# Design review: a nanobody against a polymerase beta nucleotidyltransferase domain

The starting design was a 112-residue nanobody (VHH) set against a polymerase beta nucleotidyltransferase domain-containing protein from Pseudomonadota. All structures and binding outcomes here came from prediction, and none was measured.

Target sequence, possibly a single domain: MNIEDMKNAVAKWAVTEPIIRKAYVFGSRVRGTHKPNSDLDVAVEIYTLLGDENPLTTWICEAQRLKASIAGIVPMIIDLYWYGGAIETPCVHAGLQDGNIMVFDAEAALPT

Starting binder: EVQLVESGGGLVQAGGSLRLSCVASGITLSTYMSAWYRQPPGNERDWVATILGSTTYYADSVKGRFTVSRDNAKNTLYLQMNSLEPEDTATYYCWDPRNQIWGQGTLVTVSS

Predicted structure:
Amino acid sequence: MNIEDMKNAVAKWAVTEPIIRKAYVFGSRVRGTHKPNSDLDVAVEIYTLLGDENPLTTWICEAQRLKASIAGIVPMIIDLYWYGGAIETPCVHAGLQDGNIMVFDAEAALPT
Amino acid sequence: EVQLVESGGGLVQAGGSLRLSCVASGITLSTYMSAWYRQPPGNERDWVATILGSTTYYADSVKGRFTVSRDNAKNTLYLQMNSLEPEDTATYYCWDPRNQIWGQGTLVTVSS
């Protein structure tokens, strides 16, 4: 599965999930340093569901469901991460800074 | 005030057709992503269809039978539902990711 196919598969997953704001692929497969059996690293920014205090609360409640959902759609092993910014998720932030491709943005063409 | 209002639901016999509308007021519907979901009685809300830019995506259970479209001039999202089946019975909701709001829902009942 090449990088373009991986990008399209993750985007196809993201369109089915109302809480996904943005999705990124990153890690060794994006940098080109991966082994043939390497996982695909995926990071998501999410909306806070009504009734939750912040996005971390939503992630804690939804993470297992989201991981099962992407595994059912994308035909490779996925490491799925929540991205909450440099302060909340510094390791994911560093991974994204090393190289990423944004594959989905729910707000890319906002009306005026 | 800001709201999404679905309409066009009702009782229809199997094999019939309905067109659902989702009209936004107080906001402009996203010109990039908009989606339809449905909640069958006693079940969780399921994804039905997404329009993302000019590309449309469908759940396997409705593919070939349902068509999502958008009229930006009317600030309206549509769902054309053909060849309706009893398992399509649900409350149908539109989703606006920009404002993170759902509509109130419109009930579709398909009788055999």

Numbering runs sequentially along each chain. The binder covered the end of a target helix and the following loop. There, framework Y37 hydrogen-bonded to the target's T16 backbone and T50 of CDR2 to its V15 backbone, while binder Y37, W95 and W102 surrounded target P18. CDR1 lay along the target's C-terminal stretch, and CDR3 reached target Y47.

Each variant changed the binder and was compared with the baseline, the best design up to that point.

## 1. S30Q, Y32F, L52R and Y57N

In CDR1, S30 had no steady contact and Y32 packed on target D105, A108 and A109. In CDR2, L52 grazed target V15 and F104, and Y57 packed on V15. The predicted binding outlook was negative, and the baseline stayed. No reliable pose emerged, so no single change could be blamed.

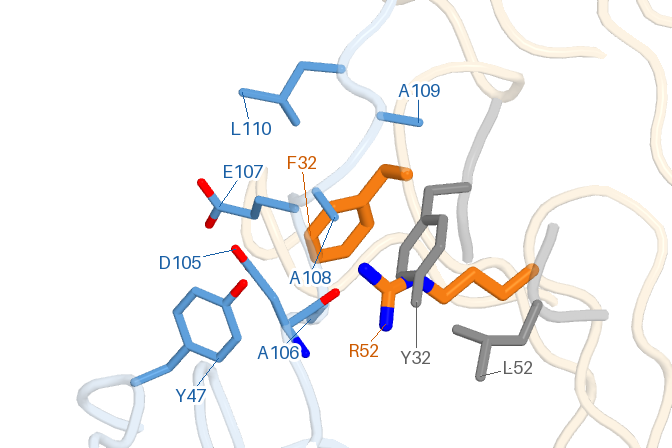
Y32F and L52R, overlaid on the earlier pose near target Y47 and D105–L110, with old side chains gray, new ones orange and target residues blue. These views use one predicted model apiece and draw its polar contacts as dashes; the text counts only contacts that most of the models share.

## 2. L52I and Q100M

L52 lightly touched target V15 and F104, and Q100 of CDR3 rested on target Y47. These changes loosened the modelled grip and were dropped. The pose was uncertain, leaving open whether isoleucine's branching or the loss of glutamine's amide mattered.

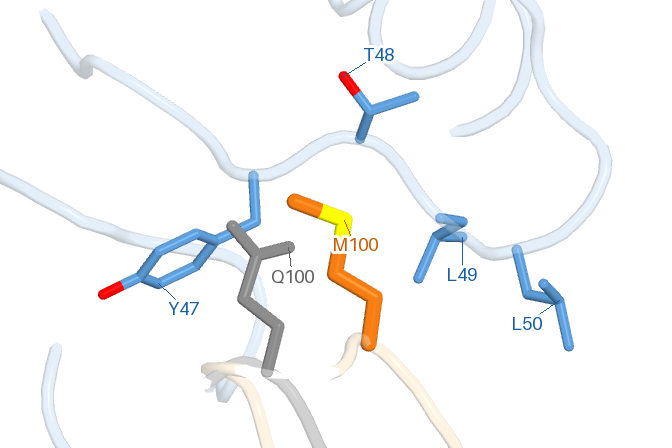
Q100M beside target Y47, T48, L49 and L50.

## 3. Y32I

Y32 of CDR1 lay against target D105, A108 and A109. I'd call this change a predicted winner for binding, and it became the baseline. I32 packed on target E107 and A108, where a compact aliphatic group may have fitted more easily than a ring.

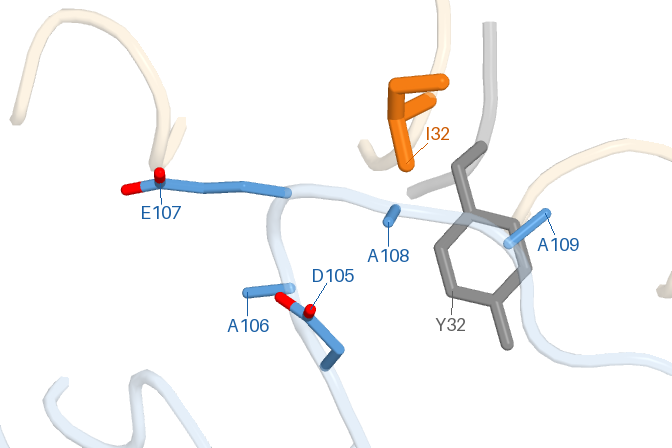
Y32I along target D105–A109.

## 4. G53K, Y57W, W95A and Q100H

G53 of CDR2 had no steady contact, Y57 packed on target K12 and V15, W95 on target P18 and Q100 on target Y47. In silico, affinity fell sharply, and the set was discarded. No dependable pose remained. Stripping the ring from position 95 could have uncovered P18, but the other changes were suspects too.

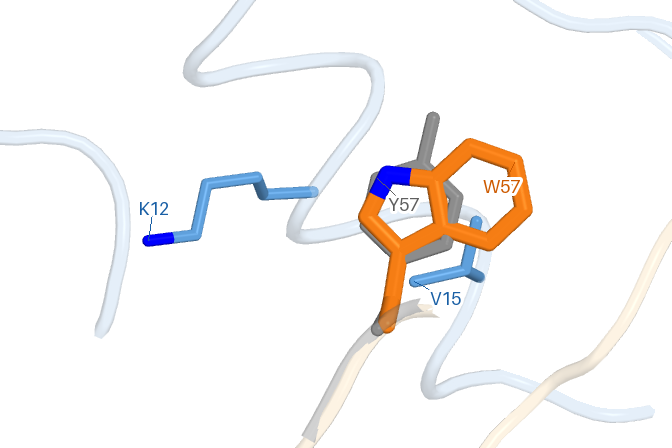
Y57W, overlaid on the earlier pose, near target K12 and V15.

## 5. M33L and P97R

M33 of CDR1 packed on target V15, F104 and A106, and P97 of CDR3 on target Y47. Relative to the baseline, the pair was predicted to be neutral for binding and was not kept.

The pose shifted. R97 retained the Y47 contact and hydrogen-bonded to the target backbone at V15, E17 and I20, while binder W95 and Q100 bonded to the P18 backbone. However, L33 had no steady contact, I32 left target A108, and T50 lost its bond to V15. Gains and losses may have cancelled.

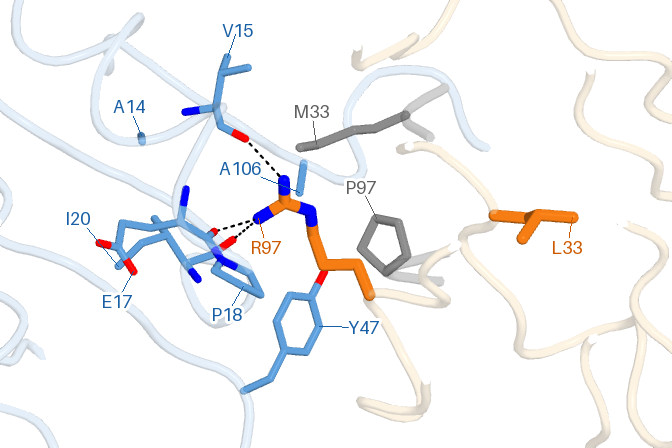
P97R and M33L with target A14, V15, E17, P18, I20, Y47 and A106.

## 6. G53A and Y57M

In CDR2, G53 made no lasting contact, while Y57 covered target K12 and V15. The computed binding outlook was strongly negative, so neither change stayed. The complex had no trustworthy pose. The loop may have needed glycine's backbone freedom, or the target helix may have needed tyrosine's flat face.

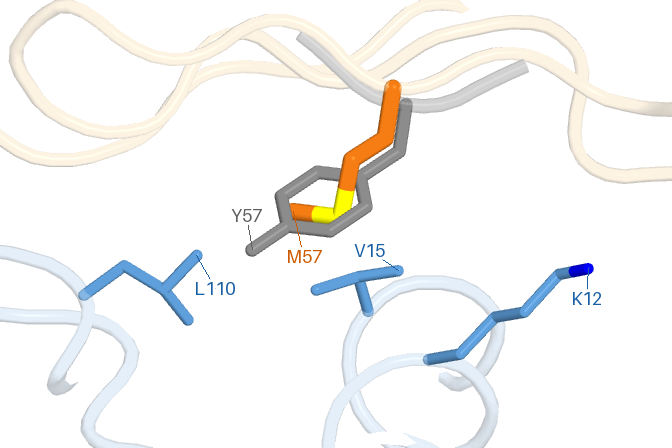
Y57M near target K12, V15 and L110.

## 7. I32M, M33L, L52I and T55D

I32 packed on target E107 and A108, M33 on target V15, F104 and A106, and L52 on F104. T55 of CDR2 had no steady partner. The predicted grip became much looser, and the variant was set aside. Without a settled pose, contacts could not explain this, although L52I had also been part of variant 2.

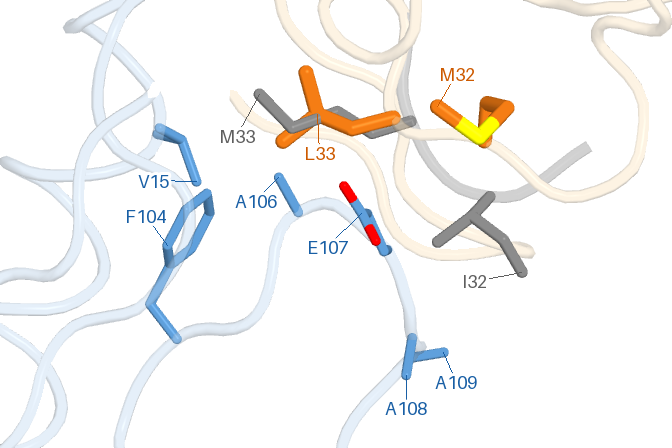
I32M and M33L, overlaid on the earlier pose, near target V15, F104 and A106–A109.

## 8. I32Y, G53N, S54D and P97A

I32 touched target E107 and A108, P97 touched target Y47, and G53 and S54 had no regular contacts. I'd call this set a heavy loser for predicted binding, and the baseline held. The pose was again unresolved. Every replacement of G53 had accompanied a large drop, though always alongside other changes.

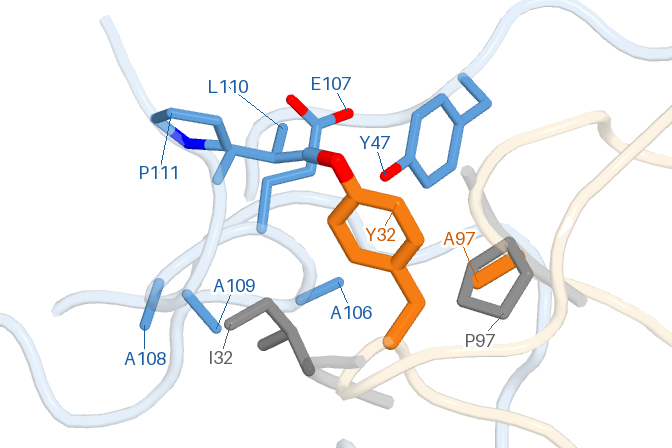
I32Y and P97A with target Y47 and A106–P111.

## 9. T31K and P97R

T31 of CDR1 had no steady contact, and P97 rested on target Y47. In silico, the pair lowered affinity and was not adopted.

K31 only brushed target L110 and P111. R97 bonded to the target backbone at A14, V15, E17 and I20 and packed on P18 and Y47. As the pose moved, binder L52 reached target A109 and Q100 bonded to the P18 backbone, but I32 lost E107 and A108, and M33 lost V15. The new hydrogen bonds apparently did not repay the rearrangement.

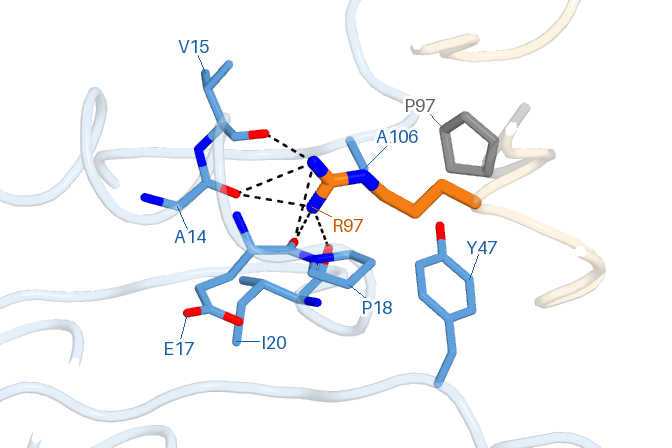
P97R among target A14, V15, E17, P18, I20, Y47 and A106.

## 10. T31K, T50A, W95F and P97R

T31 had no steady partner, T50 packed on target V15 and bonded to its backbone, W95 packed on target P18, and P97 on target Y47. This combination was predicted to be highly beneficial for binding, and all of it entered the baseline.

R97 made the same contacts as in variant 9, F95 kept P18, A50 grazed V15, and K31 made no steady contact. In the shifted pose, M33 formed a backbone-to-backbone hydrogen bond with target A106, and L52 gained A106 and E107. I32 again lost its packing, and M33 lost V15.

Only T50A and W95F separated this from variant 9, so one or both made the difference. Smaller side chains may have let the arginine settle at the helix end, where exposed backbone carbonyls suit a positively charged hydrogen-bond donor.

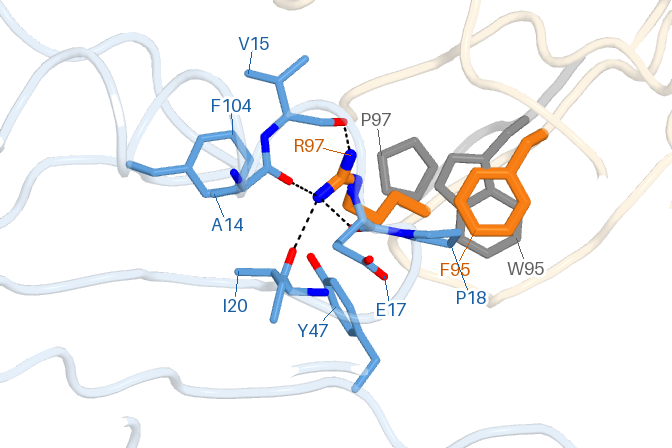
P97R and W95F with target A14, V15, E17, P18, I20, Y47 and F104.

## 11. Q100V

Q100 now hydrogen-bonded to the target's P18 backbone and packed on its I19 and Y47. The predicted binding outlook was strongly negative, and glutamine stayed. V100 packed on target L49 instead. Binder M33 regained target V15, but L52 lost A109 and R98 lost Y47. Valine has no side-chain hydrogen-bonding group, which probably explained much of the drop.

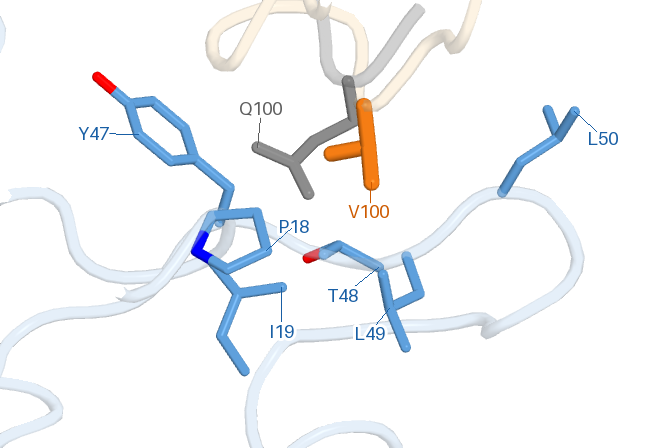
Q100V near target P18, I19 and Y47–L50.

## 12. I101L

I101 of CDR3 only skimmed target L50. The change left the modelled grip about as it was and was not retained. L101 had no steady contact, and binder R98 came off target Y47. Neither contact seemed to matter much.

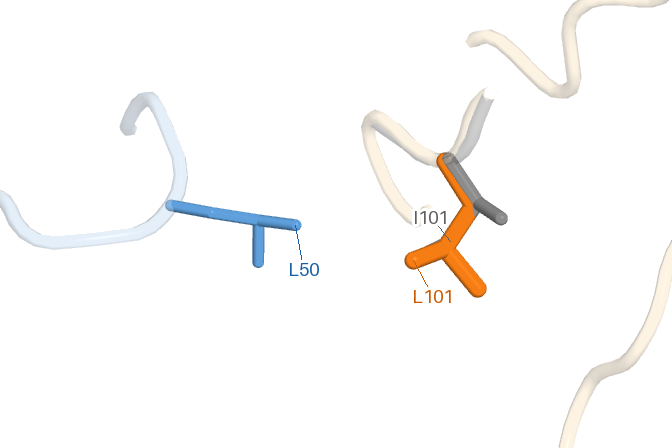
I101L near target L50.

## 13. R97S

R97 bonded to the target backbone at A14, V15, E17 and I20 and packed on P18 and Y47. I'd call this a major loser for predicted binding, and arginine remained.

S97 kept only Y47. Binder L52 lost target E107, R98 lost Y47, and binder K63 came near the like-charged target K12. Serine was presumably too short to reach the backbone groups. This single change showed how heavily the baseline depended on R97.

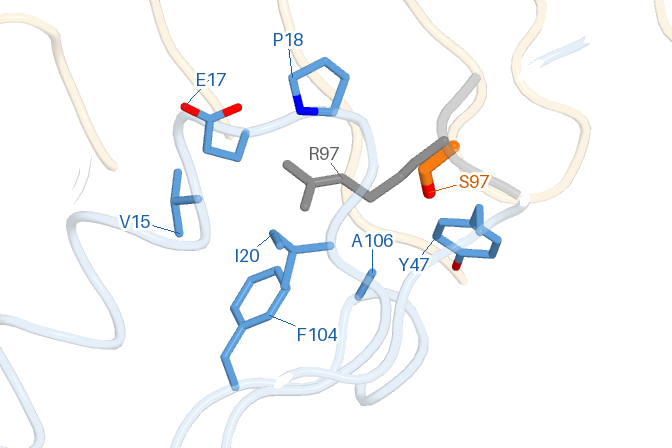
R97S with target V15, E17, P18, I20, Y47, F104 and A106.

## 14. A50S and L52F

In CDR2, A50 grazed target V15, and L52 packed along target A106–A109. In silico, the pair raised affinity and became the baseline.

S50 still only grazed V15, and F52 packed on E107, A108 and A109. Binder M33 lost its bond and packing with target A106, and R97 lost Y47. The contacts did not explain the gain. A broader ring might have covered the loop better, but neither change was tested alone.

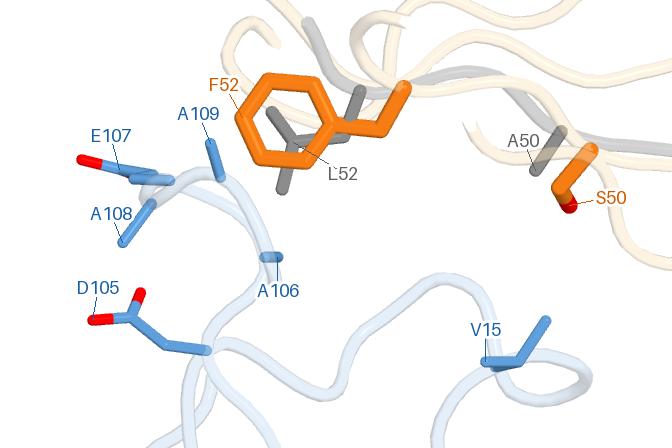
L52F and A50S with target V15 and D105–A109.

## 15. F95L and Q100W

F95 packed on target P18, while Q100 bonded to that residue's backbone and packed on target Y47. The pair was predicted to be very detrimental to binding and was rejected.

L95 scarcely reached P18, and W100 packed on P18, I19 and Y47 without the hydrogen bond. Binder K31 and R97 gained backbone bonds with target L110 and Y47 respectively, and F52 exchanged E107 for L110. These additions apparently could not replace the ring on P18, the glutamine's bond, or both.

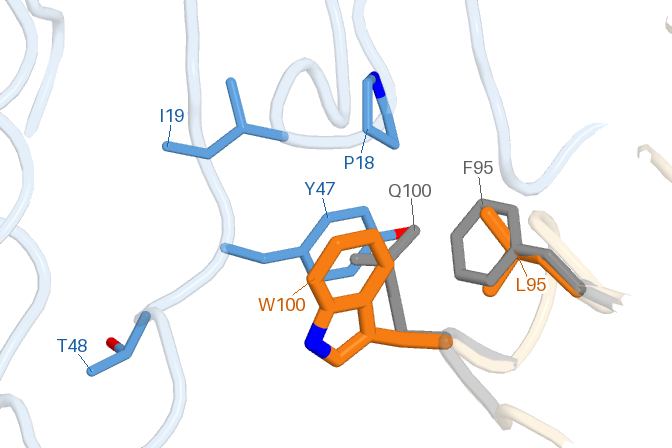
Q100W and F95L, with the old binder overlaid on the new pose, near target P18, I19, Y47 and T48.

## 16. F52Y

F52 lay on target E107, A108 and A109. The predicted binding outlook was positive, and tyrosine was kept. Y52 packed on target A106, E107, A108 and L110 and hydrogen-bonded to the A108 backbone. Binder M33 regained A106, and R97 regained Y47. The added hydroxyl probably anchored the ring against the loop.

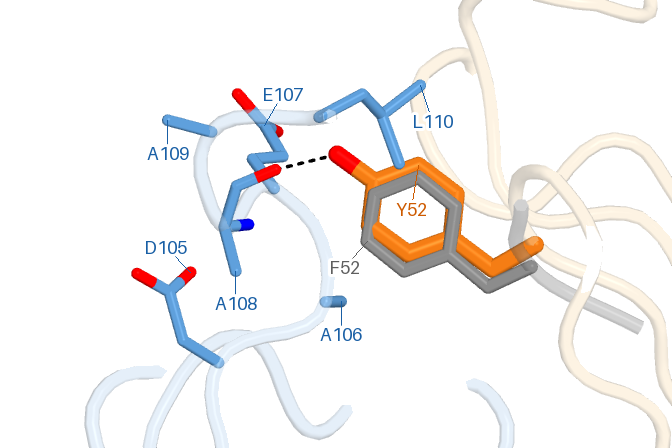
F52Y along target D105–L110.

## The resulting design

Variant 16 was the best overall, with a confidently modelled interface and far better predicted binding than the start. It carried T31K, Y32I, T50S, L52Y, W95F and P97R.

Final binder: EVQLVESGGGLVQAGGSLRLSCVASGITLSKIMSAWYRQPPGNERDWVASIYGSTTYYADSVKGRFTVSRDNAKNTLYLQMNSLEPEDTATYYCFDRRNQIWGQGTLVTVSS

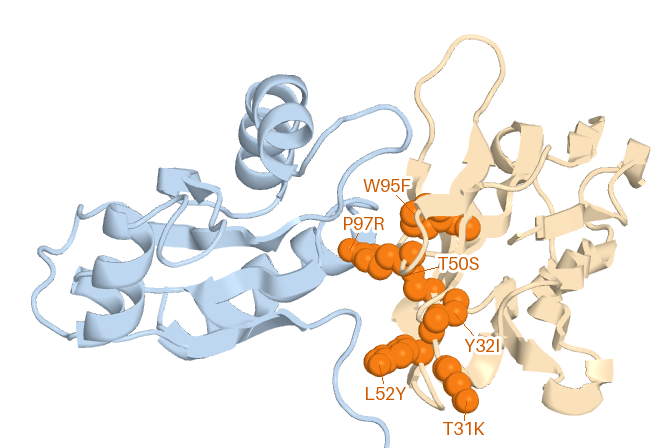
The whole final complex, with the target pale blue, the binder pale orange and side chains that differ from the start as orange spheres.

## What the predictions favor

At this site, the predictions favor side chains that hydrogen-bond to exposed target backbone, supported by aromatic packing. Binder R97 served the target's A14–I20 turn, Q100 its P18 backbone, Y37 its T16 backbone and Y52 its A108 backbone. Arginine at 97 came out ahead only once positions 50 and 95 were made smaller.

Around those bonds, the favored design kept F95, Y37 and W102 against target P18, W47 and Y57 against target V15, and M33 on target F104 and A106. Binder D60 formed a salt bridge with target K12. The framework residues among these were never varied.

The clearest changes to avoid are shortening R97 and replacing Q100 with a hydrophobic residue. Replacing G53 or Y57, putting isoleucine at 52 and removing the ring at 95 also looked unfavorable, though each was tried only in combination.